# Designing an antibody Fv against a DUF2171 protein

The target is a DUF2171 domain-containing protein from Acetobacteraceae.

Target sequence: MIDKSHIQQGAELASAEGQVLGRVEGVVGDFLSLTRPDGGRAYLPLSALAEDEGLRLTTLMRQDAAVSLLQESPEPGEPGSNALTSS

Starting Fv, with each chain numbered sequentially: VH: QVQLVQSGAEVKKPGSSVKVSCKASGGSFSRYYFSWVRQAPGQGLEYLGEVFPLINFKNYNKKFKGRVTITADKSTSTAYMELSSLRSEDTAVYYCARLTRGGYGGGISIDYWGQGTMVTVSS VL: DVVMTQSPLSLPVTLGQPASISCRSSQSLVNAAGFNQLNWFQQRPGQSPRRLIYKASTRDSGVPDRFSGSGSGTDFTLKISRVEAEDVGVYYCMQSLQVPRTFGQGTKLEIK

All structures and mutation effects here are computed, and none is measured by experiment.

## The heavy-chain loops around target Arg62

What happens with heavy-chain Tyr33Ser/Gly107Ser? Tyr33, in CDR-H1, lies against target Met61 and Arg62 and hydrogen-bonds to the Arg62 backbone, while Gly107, in CDR-H3, bonds backbone to backbone with target Ala16. Predicted binding is greatly reduced, and no reliable pose emerges. Losing the ring is a plausible cause, though either mutation could be responsible.

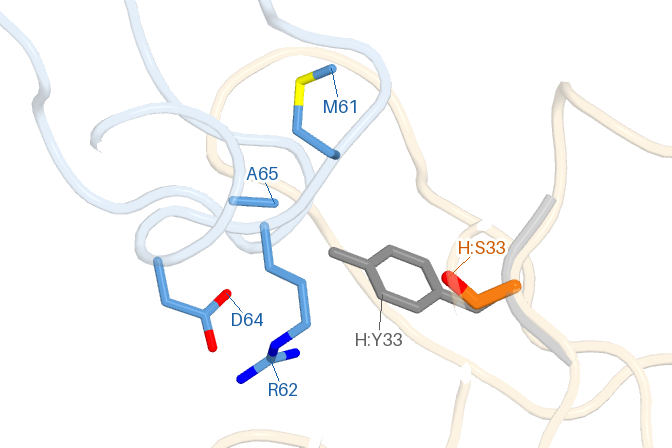
Heavy-chain Tyr33Ser is overlaid on the parent pose near target Met61 and Arg62, with the old side chain gray, the new one orange and the target blue. In every panel, a dashed line is a polar contact in that particular model; the description keeps to bonds found in a majority of the models.

Is heavy-chain Phe57Leu tolerated, where a CDR-H2 ring rests on Asp64, Ala65 and Ser68 of a target helix? The variant is a much poorer predicted binder and cannot be placed with confidence. Leucine is also hydrophobic, so the broad, flat shape of phenylalanine probably matters.

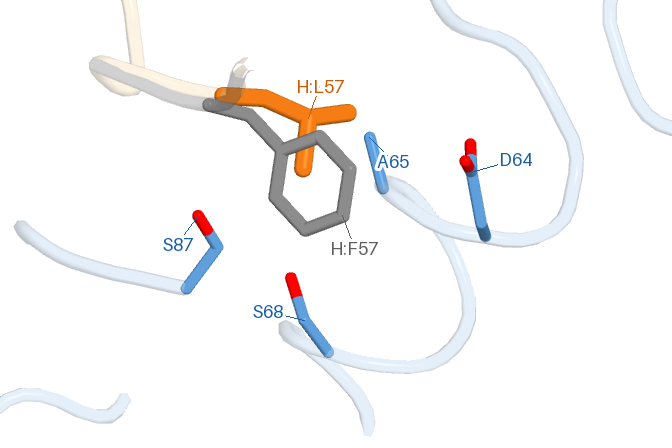
Heavy-chain Phe57Leu is overlaid on the parent pose beside target Asp64, Ala65 and Ser68.

What about heavy-chain Glu50Trp, at a CDR-H2 position that only grazes target Arg62? Predicted binding is sharply reduced, leaving the pose uncertain. Tryptophan may crowd the site, and it removes a negative charge near the arginine. A residue with little direct contact is not necessarily free to change.

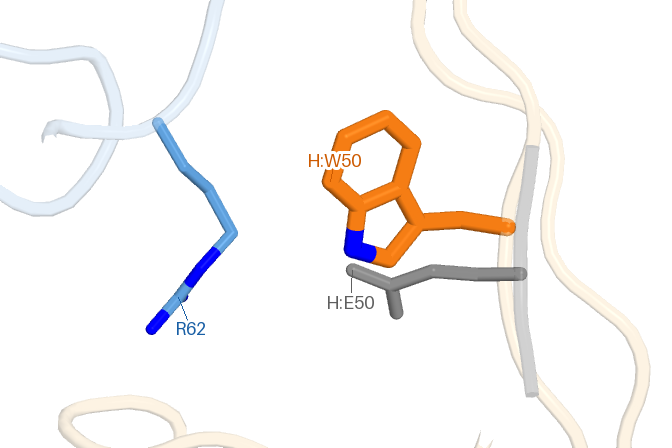
Heavy-chain Glu50Trp is shown with target Arg62.

## CDR-L3 and the tip of CDR-H3

Light-chain Leu97, in CDR-L3, hydrogen-bonds to target Arg62 through its backbone, so what does Leu97Tyr do? Predicted binding is essentially unchanged, and the starting design remains the parent sequence. The tyrosine makes no lasting target contact, suggesting that a ring has little to offer here.

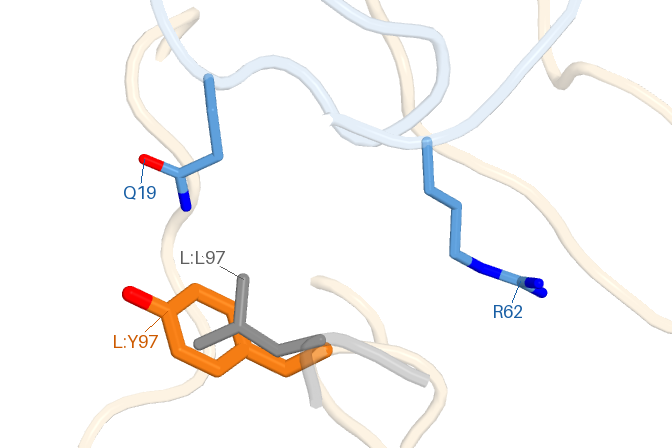
Light-chain Leu97Tyr is shown with target Gln19 and Arg62.

What follows from heavy-chain Tyr104Gly, which removes a CDR-H3 side chain that leans on target Glu53 and hydrogen-bonds to its backbone? Predicted binding is improved, and this variant becomes the parent sequence. Gly104 only brushes target Asp52, Arg56 and Thr58, but heavy-chain Arg101 gains packing against target Ala50. A smaller, more flexible residue may let the loop settle more favorably.

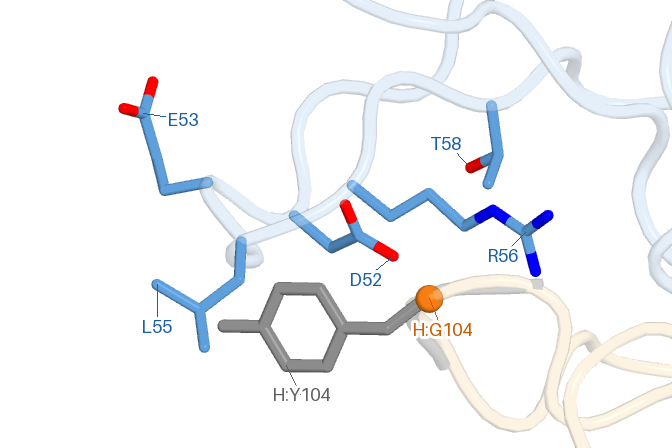
Heavy-chain Tyr104Gly appears beside target Asp52, Glu53, Arg56 and Thr58.

Next door, heavy-chain Gly103 lightly touches target Asp52. Does Gly103Arg suit that acidic neighbor? The result is a far poorer predicted binder with no dependable pose. The contacts do not explain why, but a nearby opposite charge is evidently not enough in this sequence.

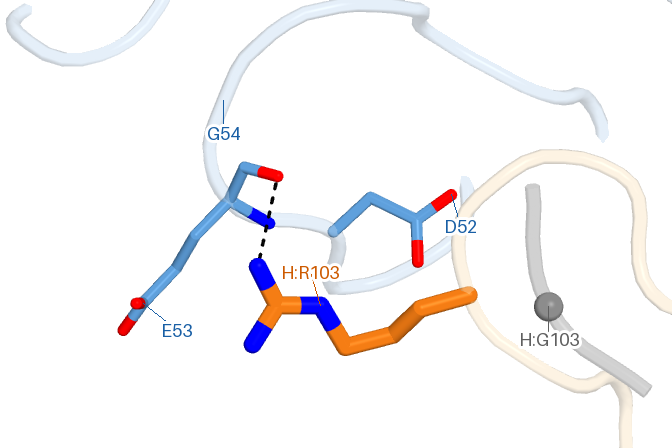
Heavy-chain Gly103Arg appears beside target Asp52, Glu53 and Gly54.

## CDR-H3 and its neighboring loops

How does heavy-chain Ile108Trp fare together with light-chain Gln98Leu? Ile108 sits against target Ala16, and Gln98 just reaches target Arg62. Predicted binding is greatly reduced, and the complex is no longer modelled with confidence. Tryptophan may be too large for this spot, although its effect cannot be separated from the loss of the polar glutamine.

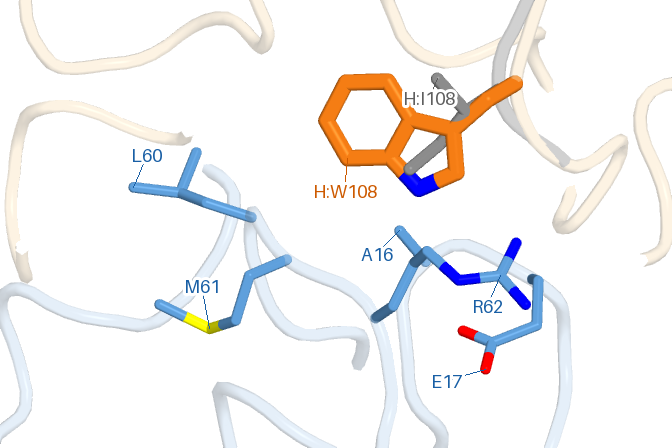
Heavy-chain Ile108Trp is overlaid on the parent pose near target Ala16, Glu17 and Arg62.

What about heavy-chain Phe57Arg/Gly104Leu? Phe57 covers target Asp64, Ala65 and Ser68, while Gly104 skims target Asp52, Arg56 and Thr58. This is a much poorer predicted binder, without a trustworthy pose. Both mutations are suspects, since one puts a flexible, charged chain in place of the ring and the other restores bulk where removing it helps.

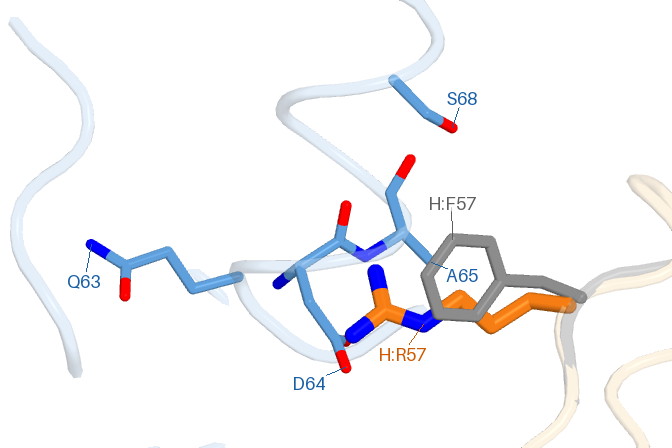
Heavy-chain Phe57Arg is overlaid on the parent pose near target Asp64, Ala65 and Ser68.

How does CDR-H3 respond to heavy-chain Gly105Tyr/Gly107Pro? Gly105 grazes target Gly18 and Thr58, and Gly107 makes the backbone bond to target Ala16. Predicted binding is strongly reduced, and the placement becomes uncertain. Proline restricts the backbone and lacks an amide hydrogen, while tyrosine needs room, so either could disturb a shape that glycine permits.

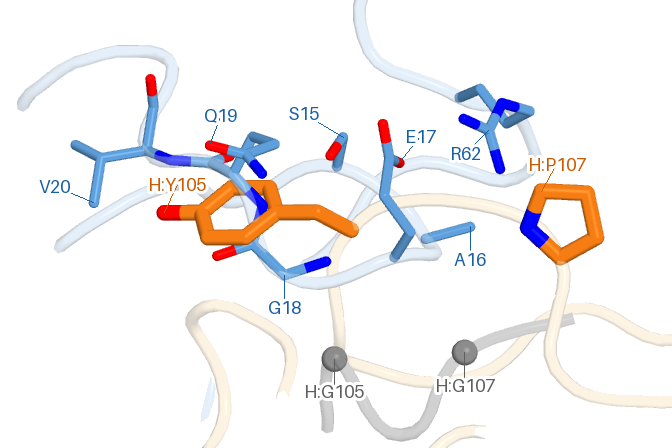
Heavy-chain Gly105Tyr/Gly107Pro is overlaid on the parent pose near target Ala16, Glu17 and Gly18.

## The patch around target Met61 and the CDR-L1 edge

What comes of heavy-chain Tyr33His with light-chain Asn31Ser? Tyr33 engages target Met61 and Arg62, and Asn31, in CDR-L1, hydrogen-bonds to the backbone of target Glu17. The pair gives a far poorer predicted binder with no convincing pose. Both replacements are shorter and may fail to reach their partners, despite being able to form hydrogen bonds.

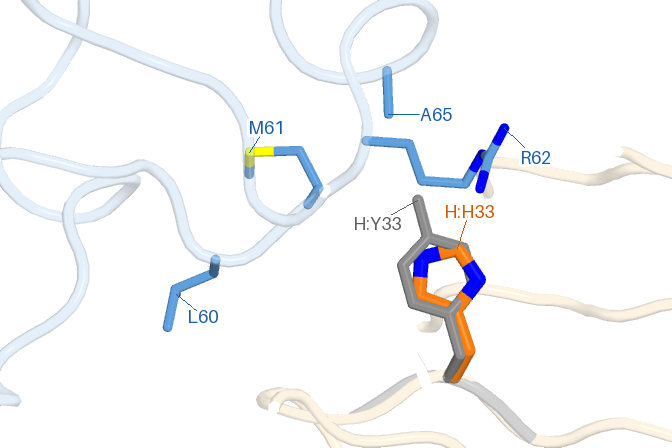
Heavy-chain Tyr33His is overlaid on the parent pose near target Leu60, Met61 and Arg62.

And heavy-chain Tyr33His/Ile55Pro, which combines the same change beside target Met61 with one at a CDR-H2 residue nestled against target Ala65 and Leu69? Predicted binding is again greatly reduced, with no reliable pose. Proline could cost hydrophobic contact or bend the loop, but Tyr33His, shared with the previous trial, might account for both results.

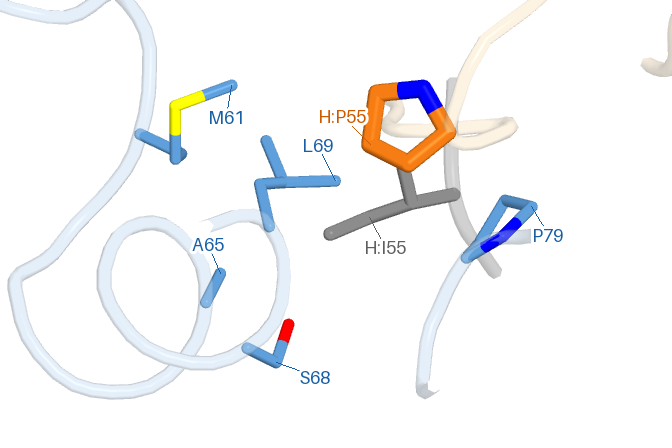
Heavy-chain Ile55Pro is shown with target Met61, Ala65 and Leu69.

What does heavy-chain Phe52Tyr/Arg101Thr do? Phe52, in CDR-H2, presses on target Leu60 and Met61. Arg101, in CDR-H3, lies along target Ala16, Ala50 and Leu60 and forms a salt bridge with target Asp52. The variant is a much poorer predicted binder that cannot be confidently positioned. Threonine lacks arginine's reach and charge, a likely cost, though the added hydroxyl at position 52 may also fit badly among nonpolar groups.

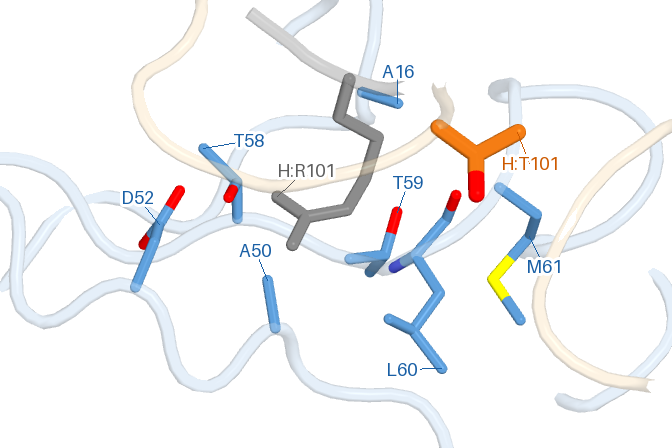
Heavy-chain Arg101Thr is overlaid on the parent pose near target Ala16, Ala50, Asp52 and Leu60.

What if heavy-chain Phe57Tyr accompanies light-chain Ala33Asp? Phe57 rests on target Asp64, Ala65 and Ser68, while Ala33, in CDR-L1, scarcely meets target Gly18 and Arg56. Predicted binding is reduced, and the pose shifts. Tyr57 now contacts target Pro45 and hydrogen-bonds to target Gln71, while Asp33 bonds to the backbone of target Gly40. Heavy-chain Arg31 loses its salt bridge to target Glu51, and heavy-chain Asn59 its hydrogen bond to target Asp64. Either new polar group may disfavor the original fit.

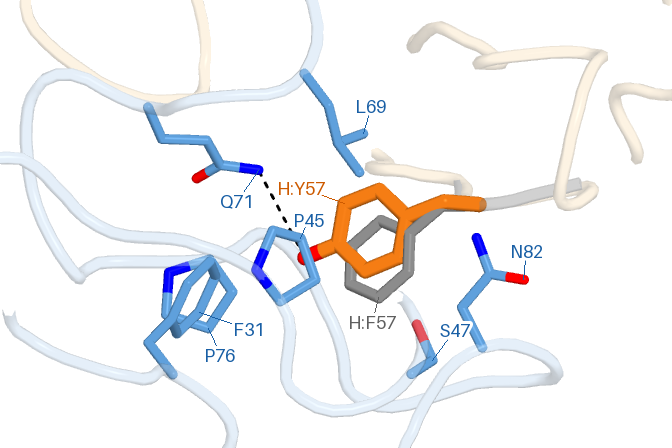
Heavy-chain Phe57Tyr is shown near target Pro45 and Gln71, with the parent binder laid onto the new pose.

## CDR-H3 between target Asp52 and Arg62

The parent sequence still carries only heavy-chain Tyr104Gly. What happens on adding heavy-chain Gly103Arg/Ile108Asp, where Gly103 grazes target Asp52 and Ile108 rests on target Ala16? This is a better predicted binder, and it becomes the parent sequence.

Asp108 forms a salt bridge with target Arg62. Arg103 lies against target Asp52 and Leu55 and hydrogen-bonds to the backbone of target Glu53. The backbones of heavy-chain Gly104 and light-chain Ser96 also gain bonds to target Asp52 and Arg62, respectively. Since Gly103Arg alone is so damaging, Ile108Asp makes the difference between those two trials, perhaps by anchoring the loop so that the arginine fits.

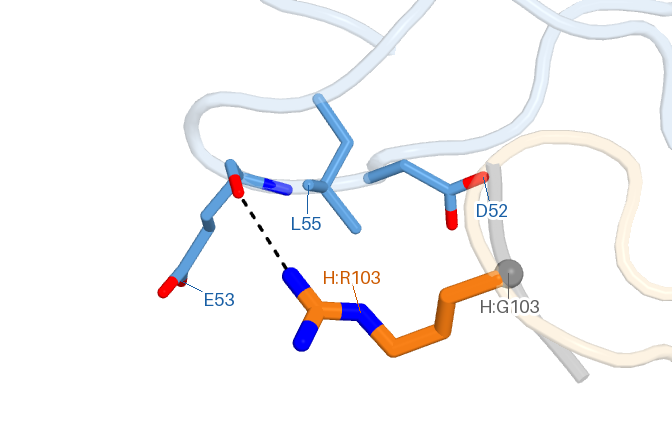
Heavy-chain Gly103Arg appears with target Asp52, Glu53 and Leu55.

Does heavy-chain Leu99Asn matter, at a CDR-H3 position with no persistent target contact? Predicted binding is improved, and the mutation joins the parent sequence. Asn99 makes no stable contact either, but light-chain Asn31 now packs against target Gly18, and light-chain Ala32 bonds backbone to backbone with Gly18 and rests on target Gln19. Meanwhile, heavy-chain Arg103 lets go of target Glu53 and Leu55. The benefit is presumably indirect, through the way the loops sit.

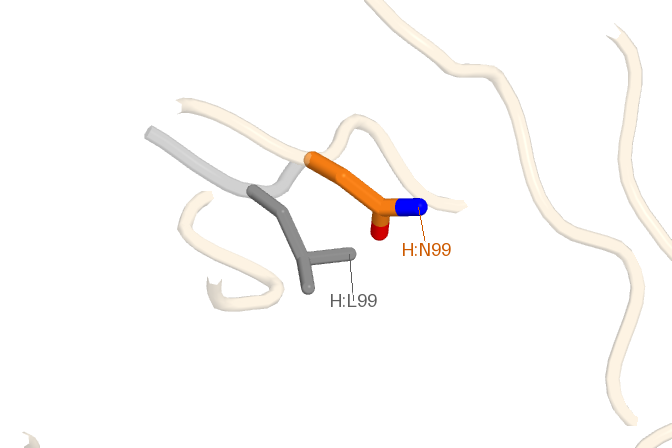
Heavy-chain Leu99Asn is shown with no target residue close enough to draw.

What about heavy-chain Arg103Gly with light-chain Arg101Leu? Arg103 lies against target Asp52, while this CDR-L3 arginine holds a positive charge near target Arg62. Predicted binding is reduced. Gly103 has no lasting contact, and Leu101 only brushes Arg62. That target arginine gains a salt bridge with heavy-chain Glu50 and contact with light-chain Val99, but loses its bonds to the backbones of light-chain Ser96 and Leu97. Heavy-chain Asp108 also meets target Glu17. Any relief of charge repulsion seems outweighed by the losses.

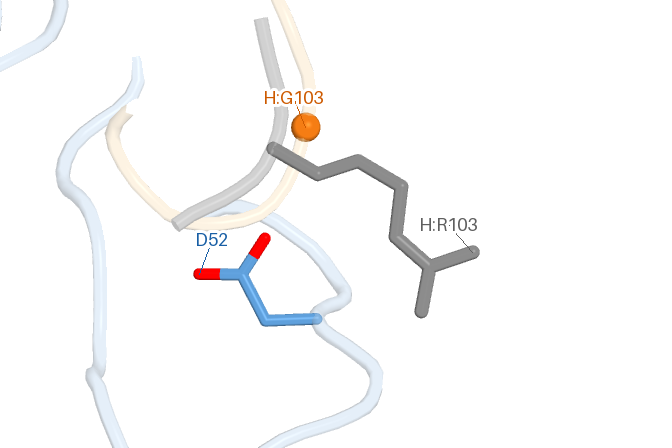
Heavy-chain Arg103Gly is shown beside target Asp52.

What does heavy-chain Arg103Gly do alone, taking away the side chain that rests on target Asp52? It gives a poorer predicted binder, so Arg103 stays. Gly103 hardly reaches Asp52, although heavy-chain Glu50 again bridges to target Arg62 and heavy-chain Asp108 touches target Glu17. With Asp108 and Asn99 present, the arginine appears to contribute, probably through its contact with the acidic target loop.

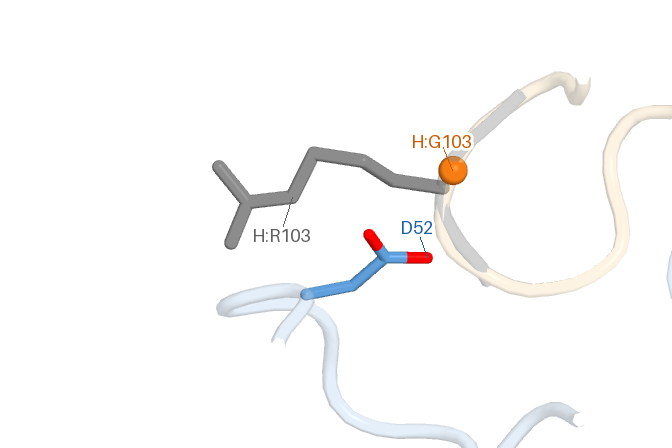
The single heavy-chain mutation Arg103Gly is shown with target Asp52.

## The whole interface

The best design carries heavy-chain Leu99Asn/Gly103Arg/Tyr104Gly/Ile108Asp and an unchanged light chain. It is a far better predicted binder than the start, with a confidently modelled interface.

Final sequence: VH: QVQLVQSGAEVKKPGSSVKVSCKASGGSFSRYYFSWVRQAPGQGLEYLGEVFPLINFKNYNKKFKGRVTITADKSTSTAYMELSSLRSEDTAVYYCARNTRGRGGGGDSIDYWGQGTMVTVSS VL: DVVMTQSPLSLPVTLGQPASISCRSSQSLVNAAGFNQLNWFQQRPGQSPRRLIYKASTRDSGVPDRFSGSGSGTDFTLKISRVEAEDVGVYYCMQSLQVPRTFGQGTKLEIK

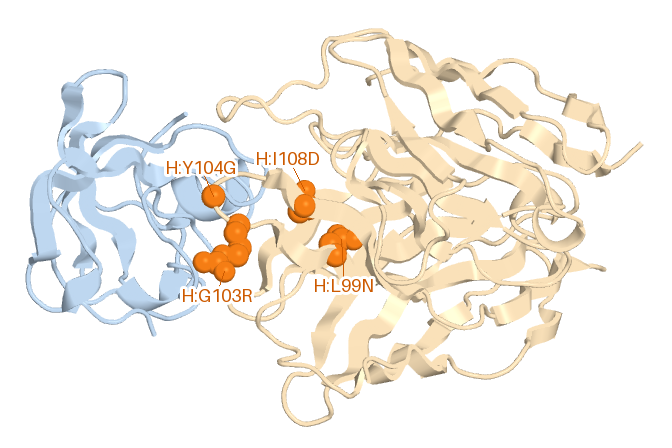
The final complex has the target in pale blue, the binder in pale orange and the side chains that differ from the start as orange spheres.

What does this target want from a binder? Along target Leu60 to Leu69, the predictions favor aromatic and hydrophobic cover from heavy-chain Tyr33, Phe52, Ile55 and Phe57, with heavy-chain Asn59 bonding to target Asp64. The evidence is clearest for Phe57, the only one of these changed alone.

Around target Arg62, they favor acidic side chains at heavy-chain 50 and 108, alongside backbone bonds from light-chain Ser96 and Leu97. Near target Asp52, they favor the long, positive heavy-chain Arg101, joined by Arg103 when Asp108 is present. Elsewhere in CDR-H3, they favor asparagine at 99 and glycine at 104, probably also at 105 and 107. Light-chain Asn31 and Ala32 hold the target loop from Glu17 to Gln19.

The predictions argue against shrinking the aromatic side chains, putting tryptophan near target Arg62, adding bulk or proline at those CDR-H3 glycines, and introducing heavy-chain Arg103 without Asp108.